The target was the RQC P-site tRNA stabilizing factor from Bacillota, or possibly one domain of it. Its site combined a loop carrying basic residues, a largely hydrophobic strand surface with acidic residues alongside, and neighbouring helices.

Target sequence: MRLDKYLKTARILKRREAAKELALQSRIWINDRIAKPSSEVHIGDQIRIRFGYRLLEIQVMDIQKQVSKQNAQTLFEVIKEEKIDEED

Starting nanobody (VHH), numbered sequentially rather than by an antibody scheme: QVQLQESGGGLVQAGGSLRLSCAASGNISSILFMGWYRQAPGKERELVASIYNNGLTIYADSVKGRFTISRDNAKNTVYLQMNSLKPEDTAVYYCAADEYLLDWFRGSRGGDFDYWGQGTQVTVSS

Here is the predicted structure of the unmutated complex.
């Protein structure tokens, strides 16, 4: 599944276009490599996302084409969130 | 669609404690994130503490070891236990909730799409 679709389907981001913008700004990593909006996502992948001055790390637990709002959180596990220095 | 009601604010002497509560109601089944923000006069709104659905908690450095965030899933309520209060903790405390894990407005100013409570004043006297 495309990265931008996965992030929207998992309700990590509200809009698929926000996922595209972050990825195009080199603010998303899959397994420590900078990702594109079209990058393939697999179960077990580590995804890091920079938003503002913070970095979120998740692990991909499952991939589904459609999921209810209540079940979206089953698609990932939040590993950590940390502050990034302002100079970045 | 989601309503947040804060309670527990007030006036307290330095070294004292307060417990804030935030009850969520409405279409709450889709909430992925809840947290506390505060804003002192003339300062930017800042994250105080947040809790994810899996129980992971995040604290601002200025409150680590003094504040504890917790969640009661049965009551859809998030609590902030504030111990060893200092005058610097004086602010309006806002509860926030989101249907998405990340909101690009989260952190510095809150988003147009975030759910916010009306705020509760905490005043710590020396």
């Amino acid at each position: 599944m495309r990265l931008d679709k996965y992030l929207k389907t998992a309700r990590i981001l509200k809009r698929r276009e926000a996922a595209k913008e972050l990825a195009l700004q080199s603010r998303i990593w899959i397994n420590d490599r900078i990702a594109k909006p079209s990058s393939e996502v697999h179960i077990g992948d580590q995804i890091r996302i920079r938003f503002g001055y913070r970095l979120l790390e998740i692990q991909v637990m499952d991939i589904q084409k459609q999921v209810s709002k209540q079940n979206a959180q089953t698609l990932f596990e939040v590993i950590k969130e940390e502050k990034i220095d302002e100079e970045d | 669609q989601v309503q947040l009601q804060e309670s527990g604010g007030g006036l307290v002497q330095a070294g004292g404690s307060l417990r804030l509560s935030c009850a969520a109601s409405g279409n709450i089944s889709s909430i992925l994130f809840m947290g506390w923000y505060r804003q002192a006069p003339g300062k930017e709104r800042e994250l105080v503490a947040s809790i994810y659905n899996n129980g992971l908690t995040i604290y601002a450095d200025s409150v680590k070891g003094r504040f504890t965030i917790s969640r009661d899933n049965a009551k859809n309520t998030v609590y902030l236990q504030m111990n060893s209060l200092k005058p610097e903790d004086t602010a309006v405390y806002y509860c926030a909730a989101d249907e998405y894990l990340l909101d690009w407005f989260r952190g510095s100013r809150g988003g147009d799409f975030d759910y916010w409570g009306q705020g509760t004043q905490v005043t710590v006297s020396s």

None of these binders was made or assayed; all structures and binding effects were predictions.

At the start, the binder's CDR3 residues Leu101 and Leu102 formed backbone hydrogen bonds with the target loop around Ile12 and rested their side chains on the strands. CDR2 met target Gln73 and the stretch from Glu77 to Glu81, while CDR1 lay against the helix bearing Lys69 and Gln70.

## Candidate 1

The substitutions p.Ser30Pro/p.Tyr100Thr/p.Arg106Val/p.Phe113Ile were predicted to diminish binding relative to the starting design. Binder Tyr100 had hydrogen-bonded to target Arg11 and lain against Leu13 and Lys14, while binder Ser30 touched target Lys69. Positions 106 and 113 had no steady contacts. The variant could not be placed reliably, leaving the cause open.

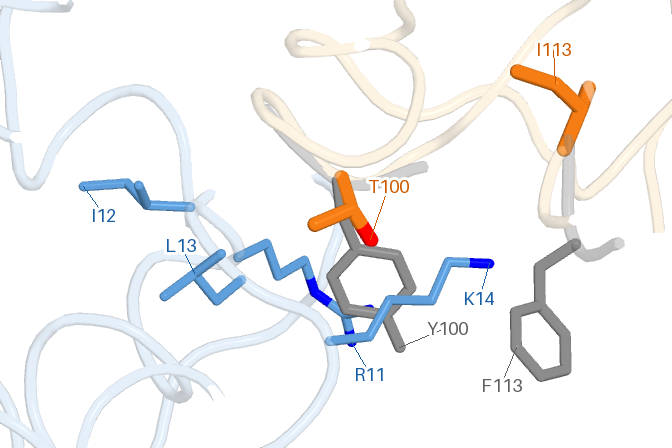
Substitutions p.Tyr100Thr/p.Phe113Ile with target Arg11 to Lys14, showing old side chains in gray, new ones in orange and target residues in blue. Dashes in these pictures mark polar contacts in a single prediction; only those that persist from model to model count as bonds in the text.

## Candidate 2

With p.Glu99Tyr/p.Leu101Ile in CDR3, the modelled interaction got weaker. Binder Glu99 had only grazed the target, whereas Leu101 sat among target Ile12, Leu56, Phe76 and Val78. Isoleucine branches closer to the backbone and may have fitted that patch poorly, though no dependable structure emerged to show it.

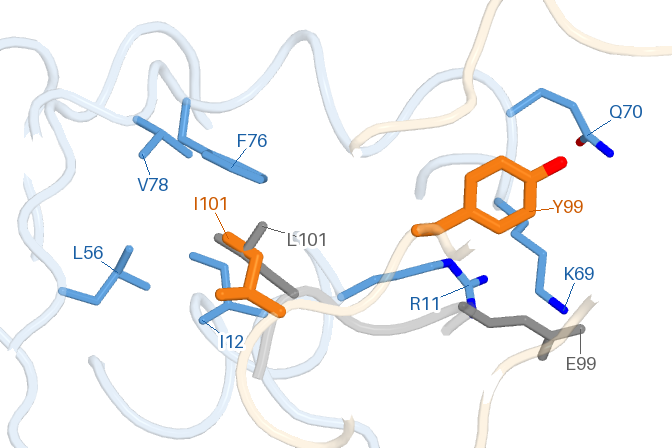
Substitutions p.Glu99Tyr/p.Leu101Ile with target Ile12, Lys69, Phe76 and Val78.

## Candidate 3

The pair p.Leu32Gln/p.Asn53Arg ranked higher and became the working design. In CDR1, Gln32 only brushed target Arg11 and Gln73, against which leucine had packed. In CDR2, Arg53 lay against target Gln73, replacing a hydrogen bond. Binder Trp104 also gained contact with target Ala18, but these changes did not clearly explain the predicted gain.

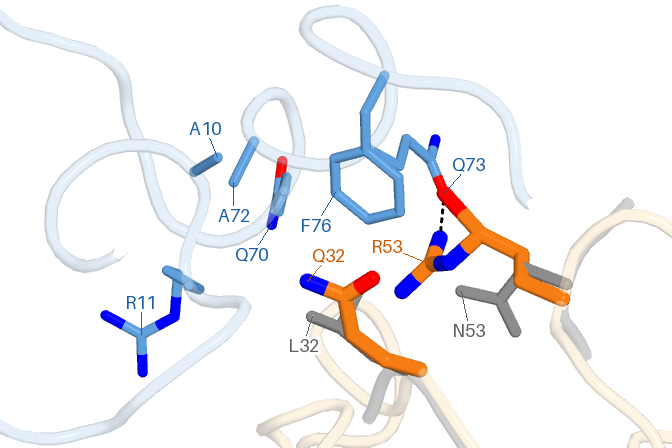
Substitutions p.Leu32Gln/p.Asn53Arg with target Arg11, Gln73 and Phe76.

## Candidate 4

Introducing p.Tyr100Asn/p.Leu101Ile brought a large predicted loss. It removed the ring lying along target Arg11, Leu13 and Lys14 and again reshaped the side chain facing Phe76 and Val78. Without a trustworthy model of the complex, the two effects could not be separated.

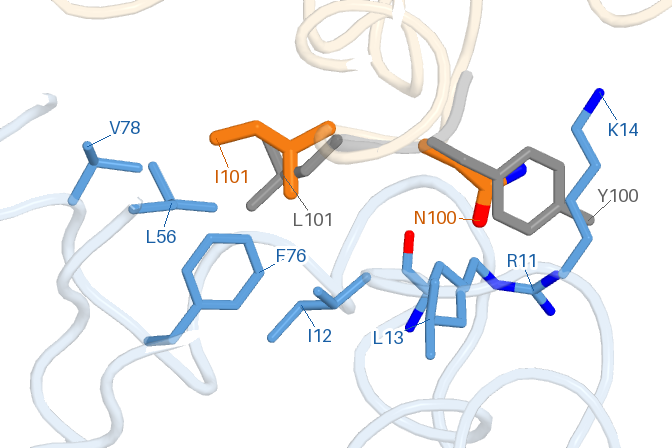
Substitutions p.Tyr100Asn/p.Leu101Ile with target Arg11 to Lys14 and Phe76.

## Candidate 5

The set p.Ser30Ala/p.Gln32His/p.Tyr100His/p.Leu101Thr ranked far below the working design and had no reliable placement. Threonine put a short, polar side chain where binder Leu101 had met hydrophobic target residues. That was a plausible cost, although the CDR1 changes and the loss of Tyr100 may also have contributed.

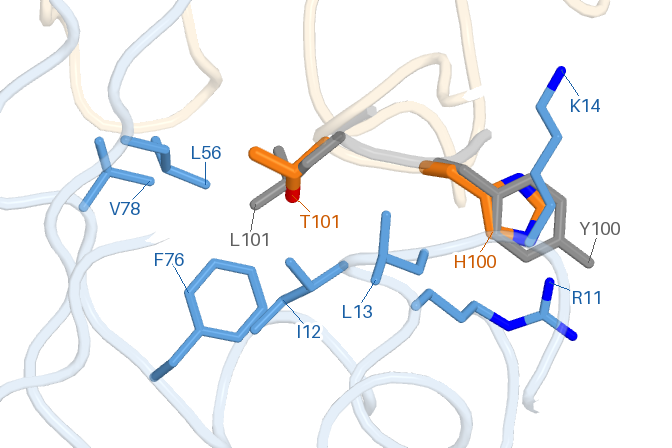
Substitutions p.Tyr100His/p.Leu101Thr with target Arg11, Ile12, Leu56 and Val78.

## Candidate 6

Together, p.Ser30Lys/p.Tyr100Gln/p.Leu102Phe/p.Trp104Met were predicted to diminish binding sharply. Binder Leu102 had nestled among target Ile12, Leu13, Ile49, Phe51 and Leu56, where a phenyl ring may have been too bulky. Methionine also lacked the indole that binder Trp104 laid against the target helix around Glu21. The new contacts remained uncertain.

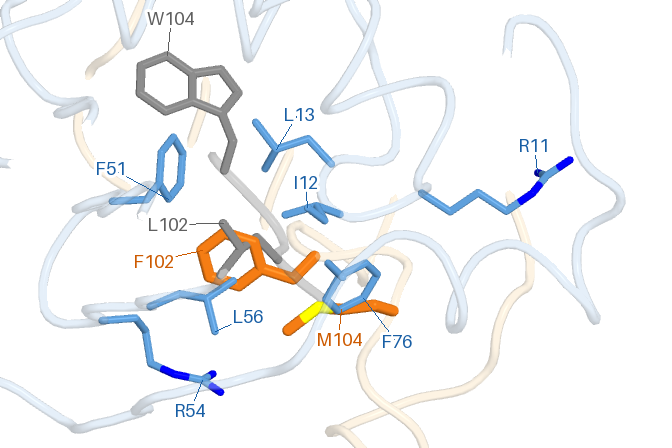
Substitutions p.Leu102Phe/p.Trp104Met with target Ile12, Leu13, Phe51 and Leu56.

## Candidate 7

After p.Ser29Arg/p.Arg53Phe/p.Tyr100Asp/p.Leu102Ser, the modelled interaction got much weaker, with no credible bound arrangement. Serine probably left the hydrophobic space around binder position 102 underfilled. The other substitutions replaced residues that had contacted target Gln70, Gln73 and Arg11, so no single one could be blamed.

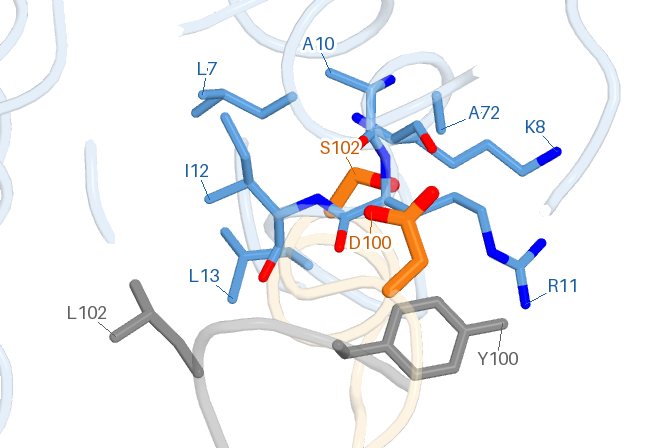
Substitutions p.Tyr100Asp/p.Leu102Ser overlaid on the earlier design's pose, with target Arg11, Ile12 and Leu13.

## Candidate 8

Combining p.Ser30Gly/p.Tyr52Phe/p.Arg53Asn/p.Leu101Ile gave a large predicted loss. Binder Tyr52 had hydrogen-bonded to target Glu81, and phenylalanine lacked the hydroxyl to do so. The complex was too uncertain to inspect. Isoleucine at binder position 101 again accompanied a lower rank, though never as a lone substitution.

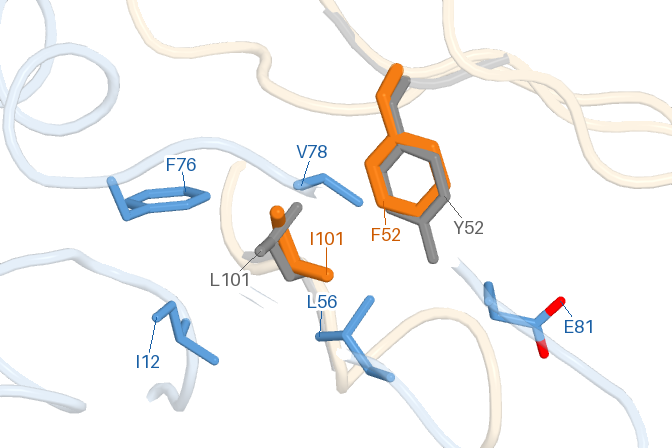
Substitutions p.Tyr52Phe/p.Leu101Ile with target Ile12, Val78 and Glu81.

## Candidate 9

The variant p.Ser30Gly/p.Tyr52Ile/p.Leu56Phe/p.Arg109Lys ranked lower. Target Glu81 lost both its hydrogen bond from binder Tyr52 and its salt bridge with Arg109. Backbone hydrogen bonds to target Val78 and Ile12 also disappeared. The binder's new Phe56 spread across target Val78, Lys80 and Glu81, and binder Phe105 gained contacts, but the extra packing apparently did not make up for the lost polar pairings.

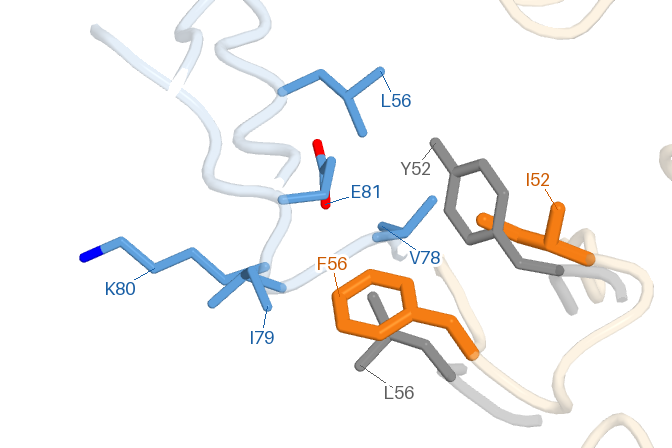
Substitutions p.Tyr52Ile/p.Leu56Phe with target Val78, Lys80 and Glu81.

## Candidate 10

The substitutions p.Leu56Val/p.Ile58Asn/p.Tyr100Ala/p.Phe113Tyr were predicted to boost binding and were carried forward. In CDR2, Val56 touched target Val78 where leucine had touched Lys80, and Asn58 added hydrogen bonds to target Arg54 and Glu81 that an isoleucine side chain could not make.

Binder Ala100 gave up target Arg11 and Leu13 but kept Lys14, which binder Tyr113 just grazed. That lysine gained a salt bridge with binder Asp98 and a backbone hydrogen bond with Asp112. Removing the ring at position 100 may have let these partners approach, though the benefit could equally have come from CDR2.

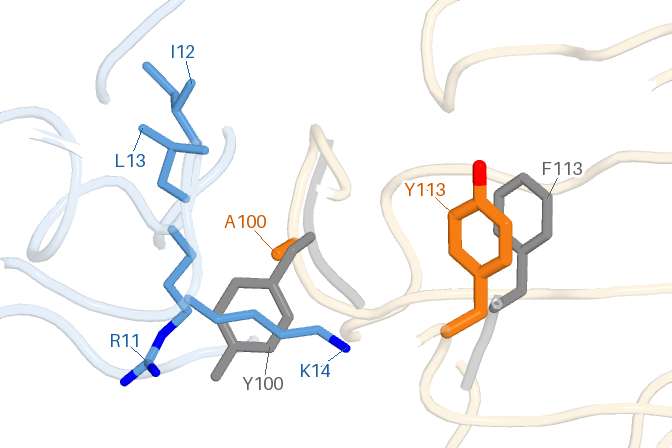
Substitutions p.Tyr100Ala/p.Phe113Tyr with target Arg11 to Lys14.

## Candidate 11

With p.Tyr52His/p.Ala100Gly, the candidate ranked far below the new working design. Histidine may not have matched the reach of binder Tyr52 across target Leu56, Val78 and Glu81. Glycine removed the methyl group beside target Lys14 and could have loosened CDR3. No reliable structure was available to check either idea.

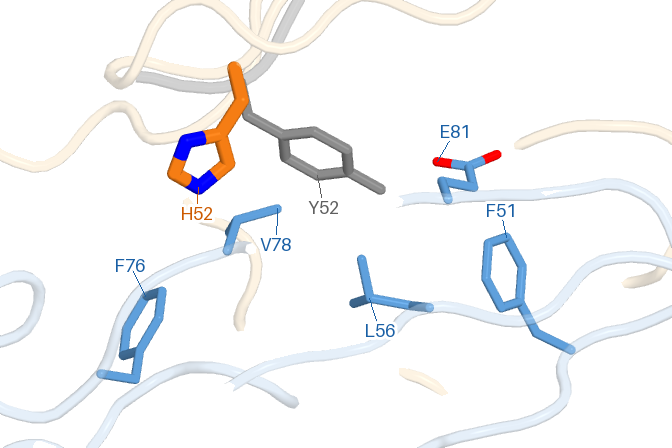
Substitution p.Tyr52His overlaid on the earlier design's pose, with target Leu56, Val78 and Glu81.

## Candidate 12

For p.Asn58Asp/p.Ala100Leu/p.Asp112Asn/p.Tyr113Phe, the predicted loss was large. Aspartate put a negative charge where binder Asn58 had hydrogen-bonded to target Glu81, suggesting repulsion. The other substitutions all altered the surroundings of target Lys14, and the binder's position became uncertain.

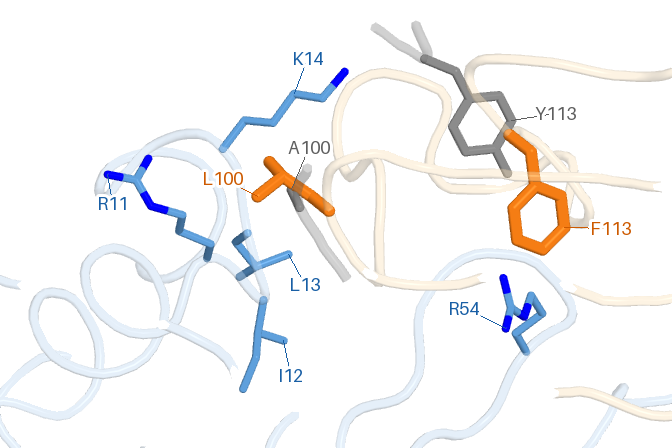
Substitutions p.Ala100Leu/p.Tyr113Phe with target Arg11, Lys14 and Arg54.

## Candidate 13

The CDR3 set p.Trp104Ile/p.Arg106Gly/p.Gly111Val made the modelled interaction stronger and entered the working design. Binder Ile104 kept target Ala18 and Leu22, left Leu13 and Glu21, and reached Phe51, hydrophobic company suited to an aliphatic side chain. Positions 106 and 111 had no steady contacts before or after, but may have influenced loop shape. Binder Leu102 gained a backbone hydrogen bond with target Lys14, while binder Leu101 lost its bond with target Ile12.

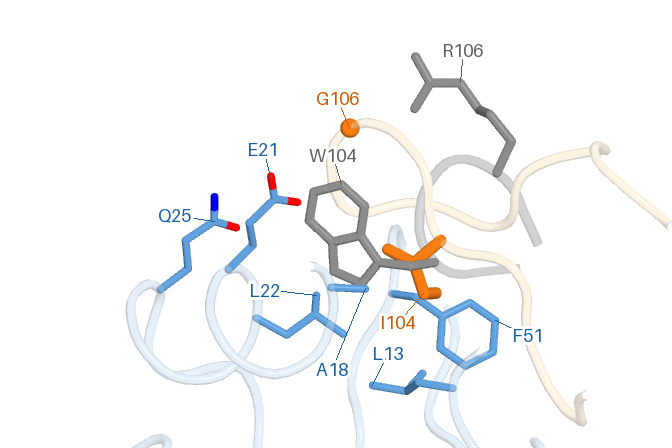
Substitutions p.Trp104Ile/p.Arg106Gly with target Ala18, Glu21, Leu22 and Phe51.

## Candidate 14

Introducing p.Asn54Val/p.Val56Trp/p.Ala100Asp was predicted to diminish binding greatly. Binder Asn54 had hydrogen-bonded to target Glu77 and the backbone of Val78, which a valine side chain could not do. Tryptophan may have crowded the same strand. Placing an acid near target Lys14 did not rescue the combination, which yielded no dependable complex.

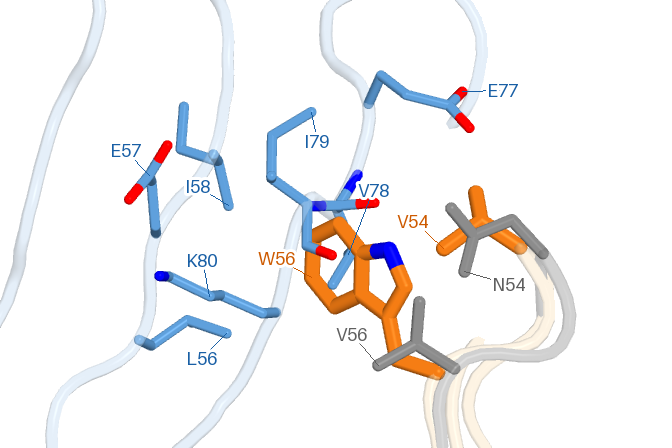
Substitutions p.Asn54Val/p.Val56Trp overlaid on the earlier design's pose, with target Glu77 to Lys80.

## Candidate 15

The pair p.Leu102Ile/p.Asp103Pro produced a predicted gain and was kept. The binder shifted, with Ile102 retaining target Leu13, Phe51 and Leu56 and adding Ile49, though losing the backbone bond to Lys14. Binder Leu101 recovered its backbone bond with target Ile12. Pro103 gave up aspartate's salt bridge to target Arg15 and only skimmed Phe51, so any benefit from proline may have come from stiffening CDR3.

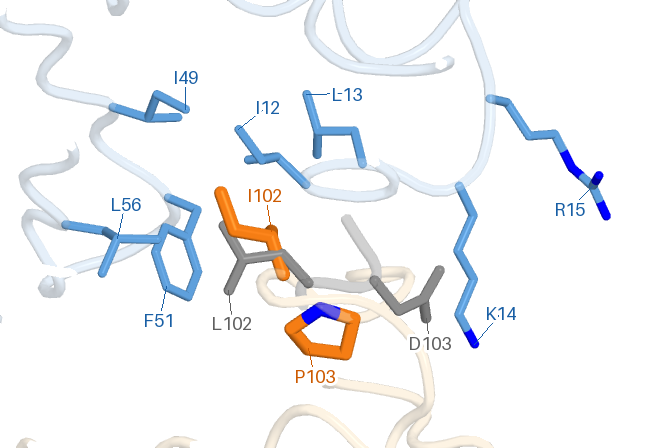
Substitutions p.Leu102Ile/p.Asp103Pro with target Ile12, Arg15, Ile49 and Phe51.

## Candidate 16

With p.Phe33Asp/p.Val56Ser, the modelled interaction got much weaker and the binder could not be placed with confidence. Serine offered less hydrophobic surface than binder Val56 had presented to target Val78 and Ile79. Phe33 in CDR1 had scarcely met target Arg54, so any cost there may have involved the binder's own structure.

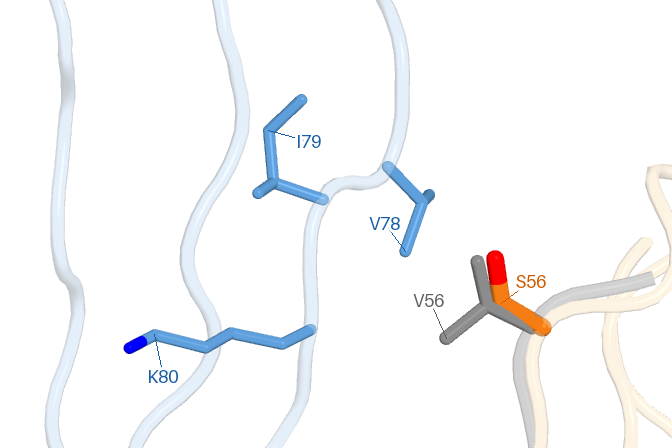
Substitution p.Val56Ser overlaid on the earlier design's pose, with target Val78, Ile79 and Lys80.

## Candidate 17

The variant p.Arg53Ser/p.Ala100Val ranked lower and was not kept. Binder Ser53 traded packing on target Gln73 for a hydrogen bond, and binder Val100 reached target Arg11 and Leu13 as well as Lys14. However, binder Leu101 lost its backbone bond with target Ile12, binder Ile104 and Phe105 lost contacts, and binder Asp61 approached the like-charged target Asp85. These costs apparently outweighed the added contacts.

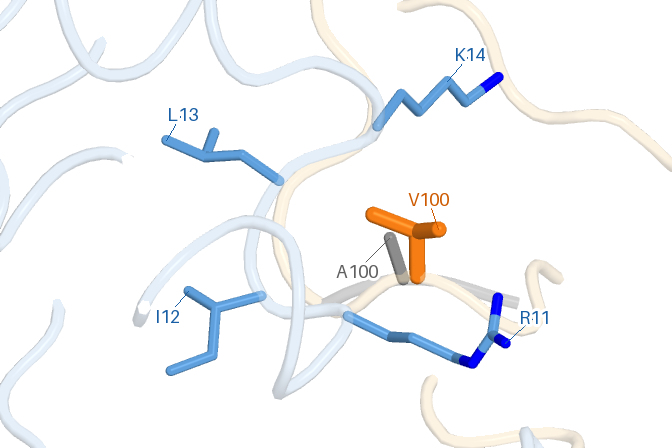
Substitution p.Ala100Val with target Arg11 to Lys14.

## The resulting design

Candidate 15 was the best overall and ranked far higher than the start, carrying the substitutions of candidates 3, 10 and 13 along with its own.

Final sequence: QVQLQESGGGLVQAGGSLRLSCAASGNISSIQFMGWYRQAPGKERELVASIYRNGVTNYADSVKGRFTISRDNAKNTVYLQMNSLKPEDTAVYYCAADEALIPIFGGSRGVDYDYWGQGTQVTVSS

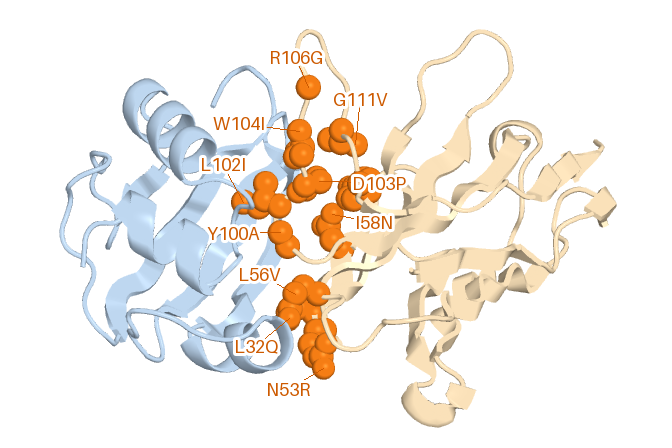
The whole final complex, with the target pale blue, the binder pale orange and side chains differing from the start as orange spheres.

Because substitutions always came in groups, individual preferences were inferences. In CDR3, the predictions favored leucine at 101 and isoleucine or leucine at 102, pairing with the backbone around target Ile12 and covering the hydrophobic strands. Alanine at 100, proline at 103 and isoleucine at 104 accompanied predicted gains. Around this core, binder Asp98 and Asp114 paired with target Lys14, binder Glu99 with target Lys69, and binder Tyr113 with target Arg54.

In CDR2, the predictions favored hydrogen-bond donors for target Glu77 and Glu81, supplied by binder Tyr52, Asn54 and Asn58, with a compact hydrophobic residue at 56. They disfavored combinations that replaced binder Tyr52, Asn54 or Leu101, put an aromatic residue or serine at 56 or 102, or set an acid beside target Glu81.